Target, an SHSP (small heat shock protein) domain-containing protein from Pseudomonadota: MVHDWLAERPATPHAARARLDVSERDDRYEVRAELPGASRDAIAVDIDGARVSISASAKPATEQKEGEKLLYSERRSAAFERAFELPQAVNADAAQARFEDGVLTLTLPKMDALKARRLTVQ

Starting binder, a 116-residue nanobody: EVQLQASGGGLVQAGGSLRLSCAASRSNRNFILRGWYRQAPGKQRELVASISRGGIANYPDSVKGRFAISRDNAENTVYLQMNSLKPEDTAVYYCNTRDILGNEFWGQGTQVTVSS

Modelled complex:
Amino acid sequence: MVHDWLAERPATPHAARARLDVSERDDRYEVRAELPGASRDAIAVDIDGARVSISASAKPATEQKEGEKLLYSERRSAAFERAFELPQAVNADAAQARFEDGVLTLTLPKMDALKARRLTVQ
Amino acid sequence: EVQLQASGGGLVQAGGSLRLSCAASRSNRNFILRGWYRQAPGKQRELVASISRGGIANYPDSVKGRFAISRDNAENTVYLQMNSLKPEDTAVYYCNTRDILGNEFWGQGTQVTVSS
Repeated sequence: MVHDWLAERPATPHAARARLDVSERDDRYEVRAELPGASRDAIAVDIDGARVSISASAKPATEQKEGEKLLYSERRSAAFERAFELPQAVNADAAQARFEDGVLTLTLPKMDALKARRLTVQ
Repeated sequence: EVQLQASGGGLVQAGGSLRLSCAASRSNRNFILRGWYRQAPGKQRELVASISRGGIANYPDSVKGRFAISRDNAENTVYLQMNSLKPEDTAVYYCNTRDILGNEFWGQGTQVTVSS
């Protein structure tokens, strides 16, 4: 059976579905999304409660130089989209992101982890 | 790329008010810092208001108590309410945003002119 938290995945016809891993620890989620060829400044992340959306746009990769004959091409434009819902809400204000080697890594603290930290500081 | 559209500038008499707005082309819920800067002719660009991801606003003494920054995440927009305007507030005002990945984006300026 398809996971309901992945069911809301509106894809535009020109964006690839970003492949991703989601892992969970007691206090946070870590998301790793593959965005090969994306520019760092063209990546957008939106976090609202338990919902996460990732998009990346890129310039078309294929440009033919003068005197060059294109014999084969299977590379696609590097536009990507993915939206999903995590099992628990996250604290977007404490979220962190990095992008290296075509992989976006999100560190998403759970909302309850923030509450627990505040209660232990007295 | 994120594009920022600043608007709401104009000519106003001293003591008057203006509200600047800065619309973003993408959702801004995960921007870590949003701000307004101004630059008068012959002067360096200076911060006039910022708001952090956690909602903490900062102002220099020159505008504190007169200016208020706010954000509307549903509209992807940041506002600067400017009250009790003085002629020295005359400048081009720029909005600025820094995202979760550390990218920085600037809007086009909007002119604010305060006449006596």

The site covered two stretches of the target. One ran from helical Arg40 and Asp41 into the strand from Ile43 to Ile47. The other ran from a short helix at Ala92 to Ala94, through Ala95, into the strand from Gln96 to Phe99, with Leu104 nearby. Every structure and binding effect here was computed, so treat them as plausible estimates that no experiment has checked.

Nanobody residues are numbered sequentially along the chain. At the start, its CDR1 lay against the target's Ala44 and Asp46 to Asp48, CDR2 met Ala92 and Asp93, and CDR3 reached from Arg40 across to Ala97 and Leu104. All mutations below were in the nanobody, each variant being built on, and compared with, the best design so far.

The first variant combined R29Y, R53F and G54Y, and predicted affinity decreased sharply. The binder's Arg29 had formed a salt bridge with the target's Asp46, while Arg53 had hydrogen-bonded to the target's Ala92 backbone. Removing two positive charges near an acidic surface may have hurt, but the variant could not be placed reliably, so its new contacts were unknown.

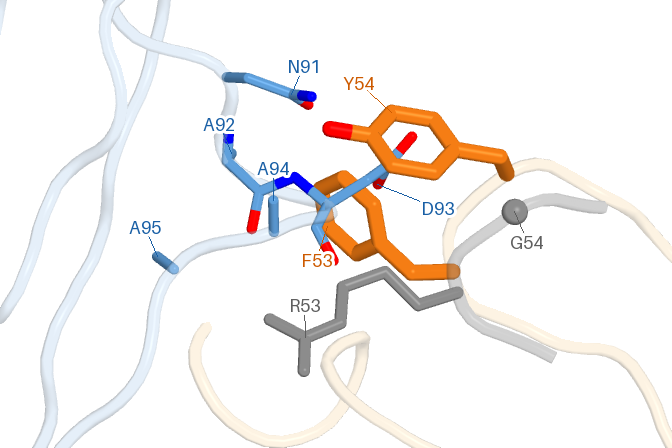
R53F and G54Y overlaid on the earlier pose near target Asn91 to Ala95, with old side chains gray, new ones orange and target residues blue. In every panel, a dashed line is a polar contact in that particular model; a bond that most other predictions lack is treated as absent in the text.

N30L, L33P and R53Y together also brought a large decrease in predicted affinity, with no dependable pose. The binder's Asn30 had rested on the target's Asp46 and Ile47, whereas Leu33 had no steady contact. Proline restricts the backbone and might have distorted CDR1, though its effect was not isolated.

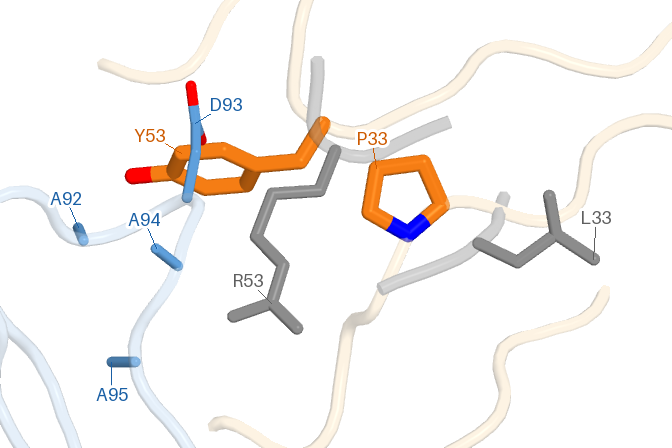
R53Y and L33P overlaid on the earlier pose, beside target Ala92 to Ala95.

With R26L, I100Q and L101K, predicted affinity fell steeply and the binding position became uncertain. The binder's Arg26 had touched target Ala44, Ile100 had covered Ala95 to Ala97, and Leu101 had nestled among Ile43, Ala97, Arg98 and Leu104. Polar side chains were probably a poor match for this largely nonpolar patch.

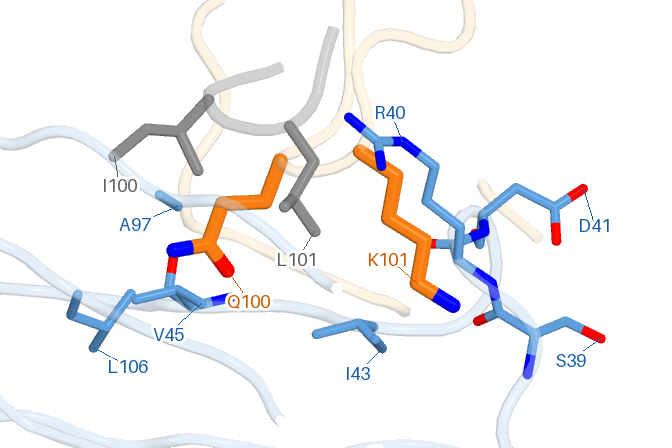
L101K and I100Q overlaid on the earlier pose, with target Arg40, Ile43, Val45 and Ala97.

Next came G54R, L101R and F105M, for which predicted affinity was far lower. The binder's Gly54 and Phe105 had only grazed the target's Asp93 and Asp41, respectively. No convincing pose emerged, but a likely suspect was the charge introduced at binder position 101, between the target's Ile43 and Leu104 and close to its Arg40 and Arg98.

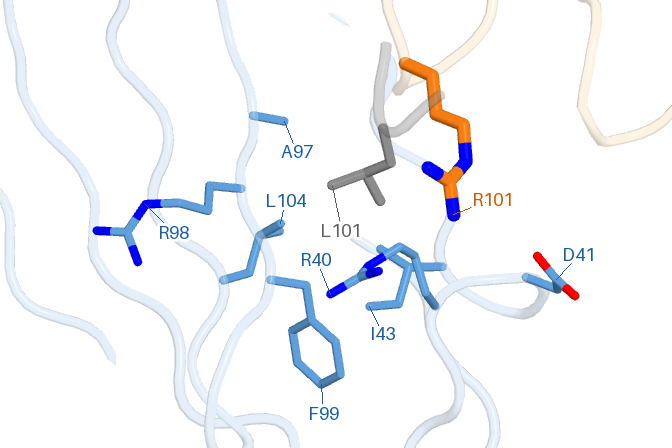
L101R among target Arg40, Ile43, Ala97, Arg98 and Leu104.

I100F alone decreased predicted affinity greatly and left the pose unresolved. Phenylalanine is hydrophobic like the isoleucine it replaced, so nonpolar character was evidently not enough. The space against the target's Ala95, Gln96 and Ala97 may have been too shallow for a rigid ring.

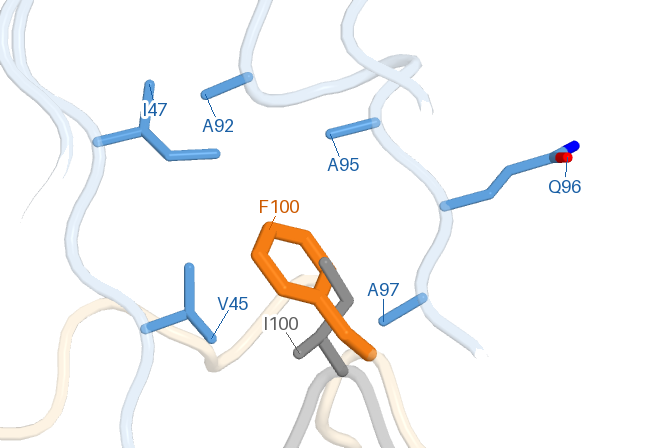
I100F near target Val45, Ile47 and Ala95 to Ala97.

The following variant carried N28K, N30I and I32K, and predicted affinity increased. The binder's Ile30 kept the packing that asparagine had made on target Asp46 and Ile47, and added a backbone-to-backbone hydrogen bond with Val45. Isoleucine favors an extended backbone, which may have helped it lie along that strand.

Binder positions 28 and 32 had previously lacked steady contacts. Now Lys28 brushed the target's Ala44 to Asp46, and Lys32 hydrogen-bonded to its Ala95 backbone. The binder's Arg29 also gained a hydrogen bond to the target's Asp41 backbone. No single mutation could be credited, and all three were carried forward.

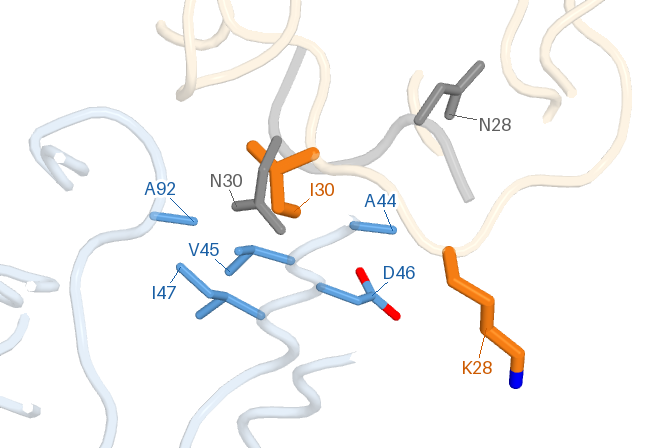
N30I and N28K beside target Ala44 to Ile47 and Ala92.

K32R with R53Q produced a large drop in predicted affinity. The binder's Arg32 held no steady contact, losing the bond that lysine had made to target Ala95. Its Arg53 had by then formed a salt bridge with target Asp93, and Gln53 made a backbone hydrogen bond there instead. Although Arg29 picked up a backbone bond to target Asp46, the losses apparently mattered more.

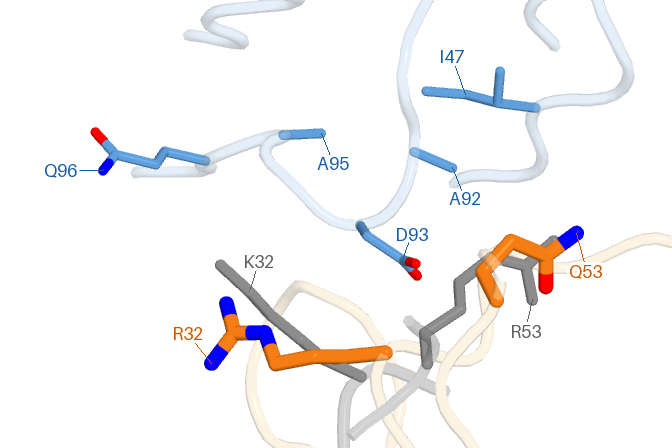
R53Q and K32R near target Ala92, Asp93, Ala95 and Gln96.

Predicted affinity also decreased heavily for R53H, G54Y and I100P, which yielded no trustworthy complex. In the best design so far, the binder's Ile100 touched target Val45 as well as Ala95 to Ala97, bridging both stretches of the site. Proline could have spoiled that fit and bent CDR3, although the two CDR2 mutations may have contributed.

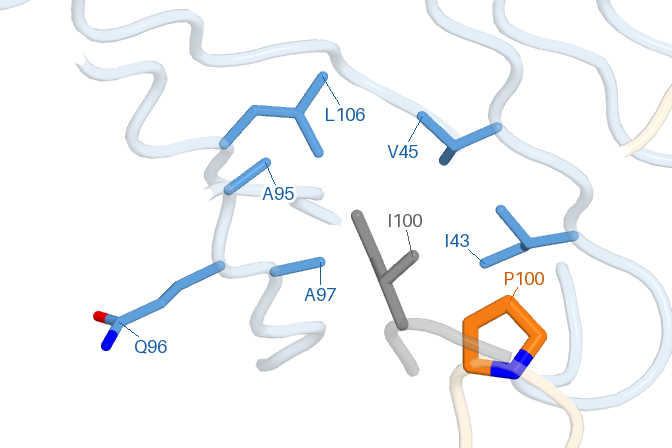
I100P overlaid on the earlier pose, with target Ile43, Val45 and Ala95 to Ala97.

Pairing K28N with K32Y lowered predicted affinity by a wide margin, and the model could not settle on a pose. Both new lysines were gone, including the amine that had bonded to the target's Ala95 backbone. Less positive charge facing the target's Asp46 and Asp93 was one plausible cause.

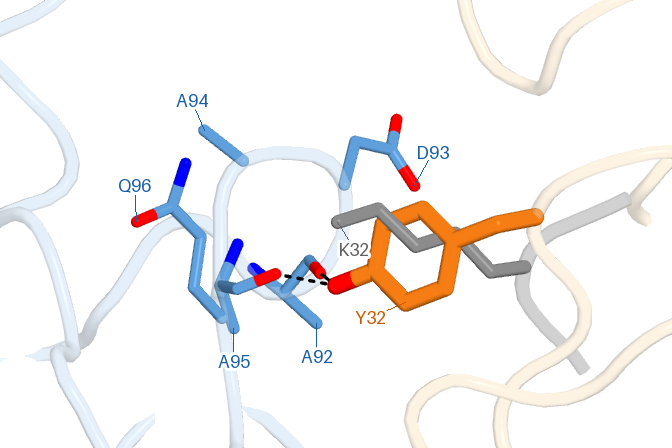
K32Y beside target Ala92 to Gln96.

For K28R and G54H, predicted affinity was again much lower, without a reliable placement. The binder's Lys28 and Gly54 had made only glancing contacts and the charge at 28 was preserved, so the contacts did not explain this result. Glycine might have been needed for the shape of the CDR2 turn.

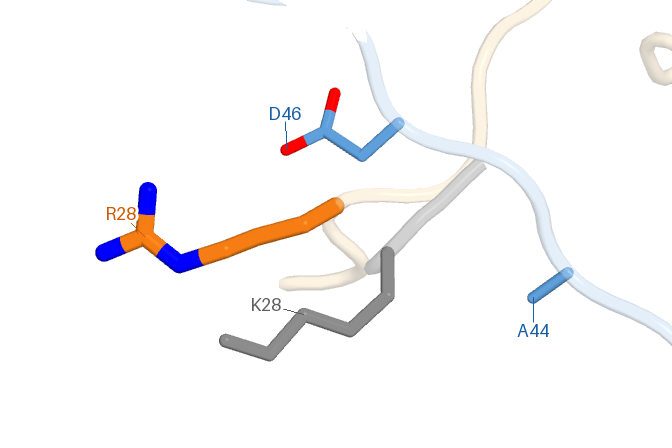
K28R overlaid on the earlier pose, next to target Ala44 and Asp46.

R29F plus K32G caused a steep decrease in predicted affinity and an ill-defined pose. The binder's Arg29 had lain on target Ala44 and hydrogen-bonded to the backbone at Asp41 and Ile43, while Lys32 had reached Ala95. Neither a phenylalanine side chain nor glycine could supply those bonds, so CDR1 probably lost its hold on both stretches.

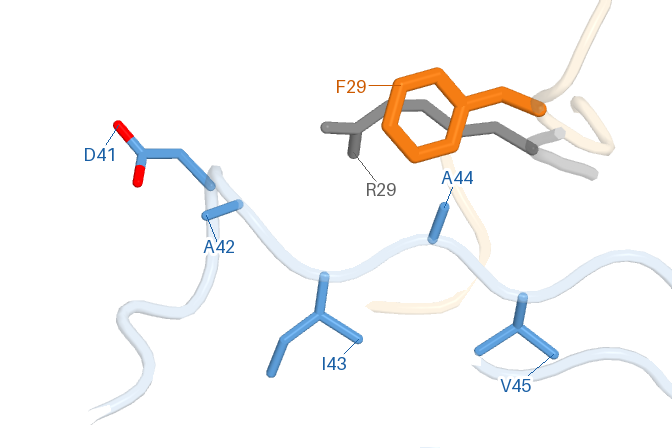
R29F near target Asp41 to Val45.

When R53K and D99F were introduced, predicted affinity decreased greatly. Lysine retained the charge that had paired binder position 53 with target Asp93, and the binder's Asp99 had only skimmed target Ile43. With no secure pose to inspect, the cause stayed unclear, though Asp99 may have supported the CDR3 loop.

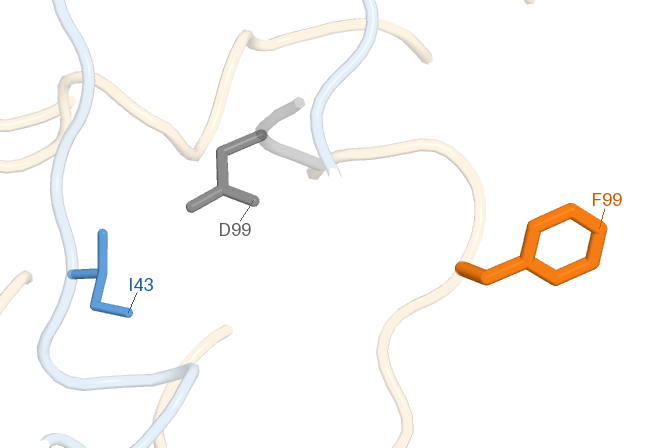
D99F overlaid on the earlier pose, beside target Ile43.

The combination of G54E, I100V and L101F left predicted affinity far below the best design so far, with the placement uncertain. Glutamate put a negative charge near the target's Asp93. In CDR3, valine shortened one packing residue and phenylalanine enlarged the other, so repulsion, poor fit or both could have been responsible.

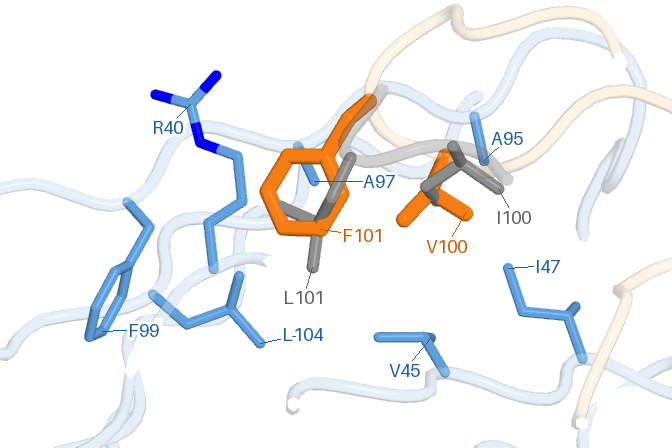
L101F and I100V with target Arg40, Val45, Ala97, Phe99 and Leu104.

R34W on its own increased predicted affinity and was kept. Neither arginine nor tryptophan at this binder position touched the target steadily, and the binder's Arg29 actually lost its bond to the target's Asp41 backbone. The contacts therefore did not account for the gain. Tryptophan may have supported the binding loops from within the nanobody.

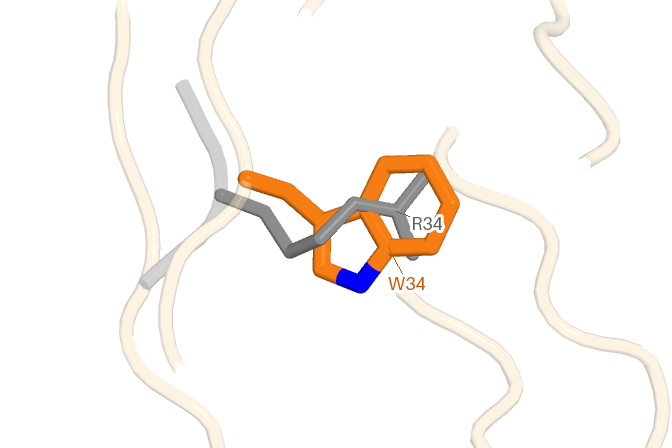
R34W, with no target residue close enough to be drawn.

R53K, I100V and L101W together sent predicted affinity sharply down and gave no credible pose. Besides packing, the binder's Leu101 had made a backbone hydrogen bond to target Arg40. A bulky indole may have crowded the space by the target's Ile43 and Leu104 and displaced that backbone, though the other two mutations could not be ruled out.

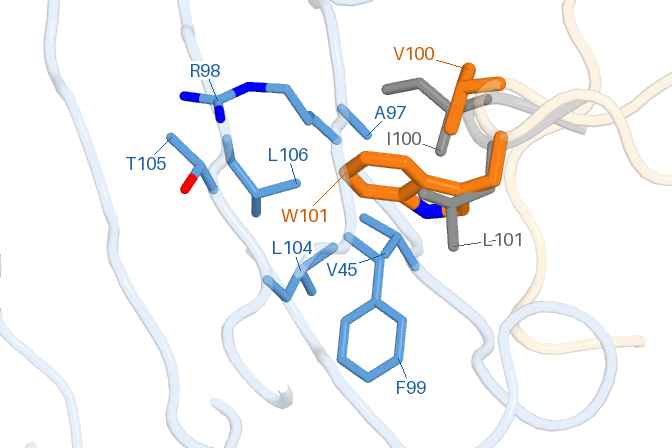
L101W and I100V overlaid on the earlier pose, near target Val45, Ala97 to Phe99 and Leu104.

A variant with K28T, G54R and D99W showed a large decrease in predicted affinity and could not be positioned with confidence. All three original residues had touched the target only lightly, which left little to explain the loss. Removing the charge near target Asp46 or disturbing the binder's loops were both possibilities.

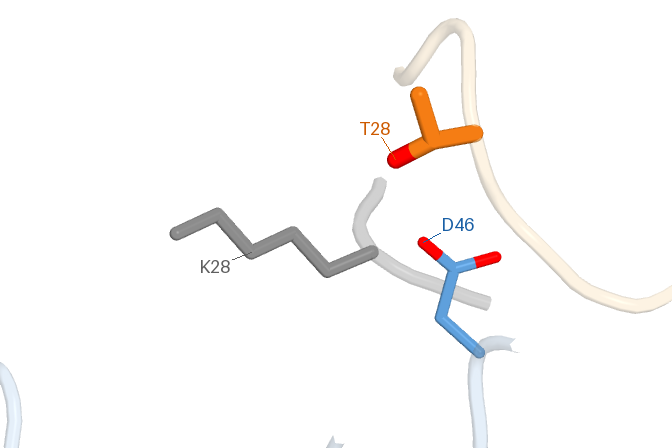
K28T overlaid on the earlier pose, next to target Asp46.

The single mutation N103P decreased predicted affinity severely, leaving the pose in doubt. The binder's Asn103 had rested against the target's Arg40 and Asp41 and hydrogen-bonded to the Arg40 backbone. Proline has no hydrogen bond donor and constrains the chain, so it probably removed that bond, reshaped CDR3, or both.

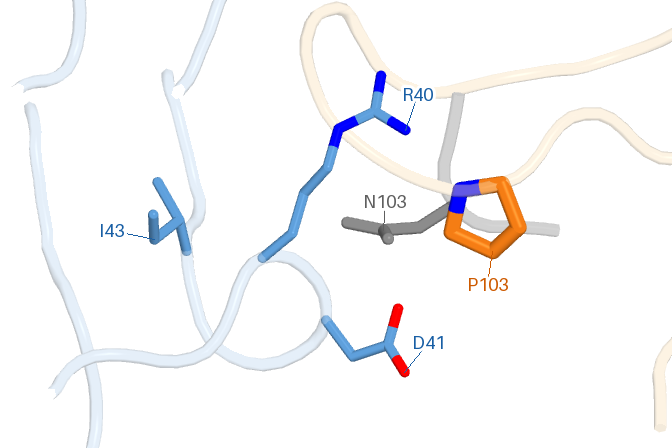
N103P beside target Arg40, Asp41 and Ile43.

With S52T and R53Y, predicted affinity increased, and both were retained. Binder position 52 had no steady contact before or after. Tyr53 packed on the target's Ala92 and Asp93 as arginine had, but without the salt bridge, while the binder's Lys28 gained packing and a salt bridge with target Asp46.

A positive charge at binder position 53 was thus not essential, and a flat ring may have suited the helix surface. R53Y had fared poorly alongside N30L and L33P, which suggested that its companions or the earlier background had been the problem. Its contribution here could not be separated from that of S52T.

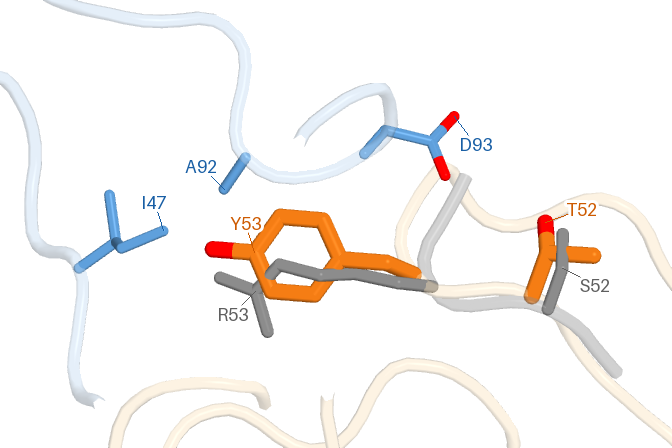
R53Y and S52T near target Ile47, Ala92 and Asp93.

That variant was the best overall. It carried N28K, N30I, I32K, R34W, S52T and R53Y, with a confidently modelled interface and much higher predicted affinity than the start.

Final sequence: EVQLQASGGGLVQAGGSLRLSCAASRSKRIFKLWGWYRQAPGKQRELVASITYGGIANYPDSVKGRFAISRDNAENTVYLQMNSLKPEDTAVYYCNTRDILGNEFWGQGTQVTVSS

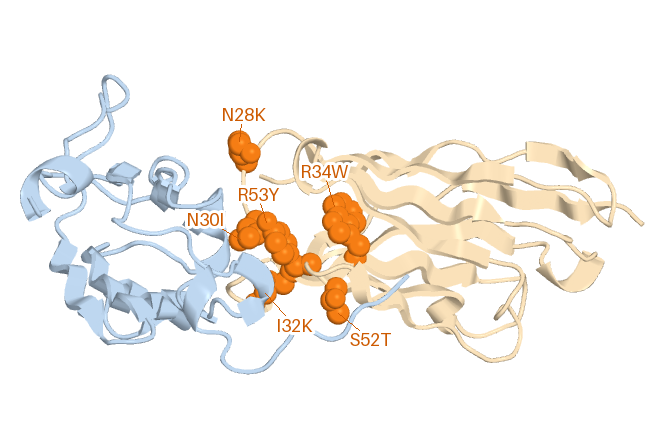
The whole final complex, with the target pale blue, the binder pale orange and side chains that differ from the start as orange spheres.

For this target, the predictions favored an aliphatic CDR3 core, with the binder's Ile100 over target Val45 and Ala95 to Ala97, and Leu101 among Ile43, Ala97, Arg98 and Leu104. Next to them, the binder's Asn103 offered a small polar side chain at the target's Arg40 backbone.

In CDR1, they favored positive residues around a strand-pairing Ile30 that bonded to target Val45. The binder's Lys28 paired with Asp46, Arg29 bonded to the Ile43 backbone, and Lys32 reached the backbone at Asp93 and Ala95. Tyr53 covered the target's Ala92 and Asp93, with Trp34 and Thr52 making no steady contact.

The clearest things to avoid were phenylalanine at binder position 100 and proline at 103. Predicted affinity also fell in every variant that replaced Leu101, Lys32, Gly54 or Asp99, but those mutations always came with others, so the case against each was less certain.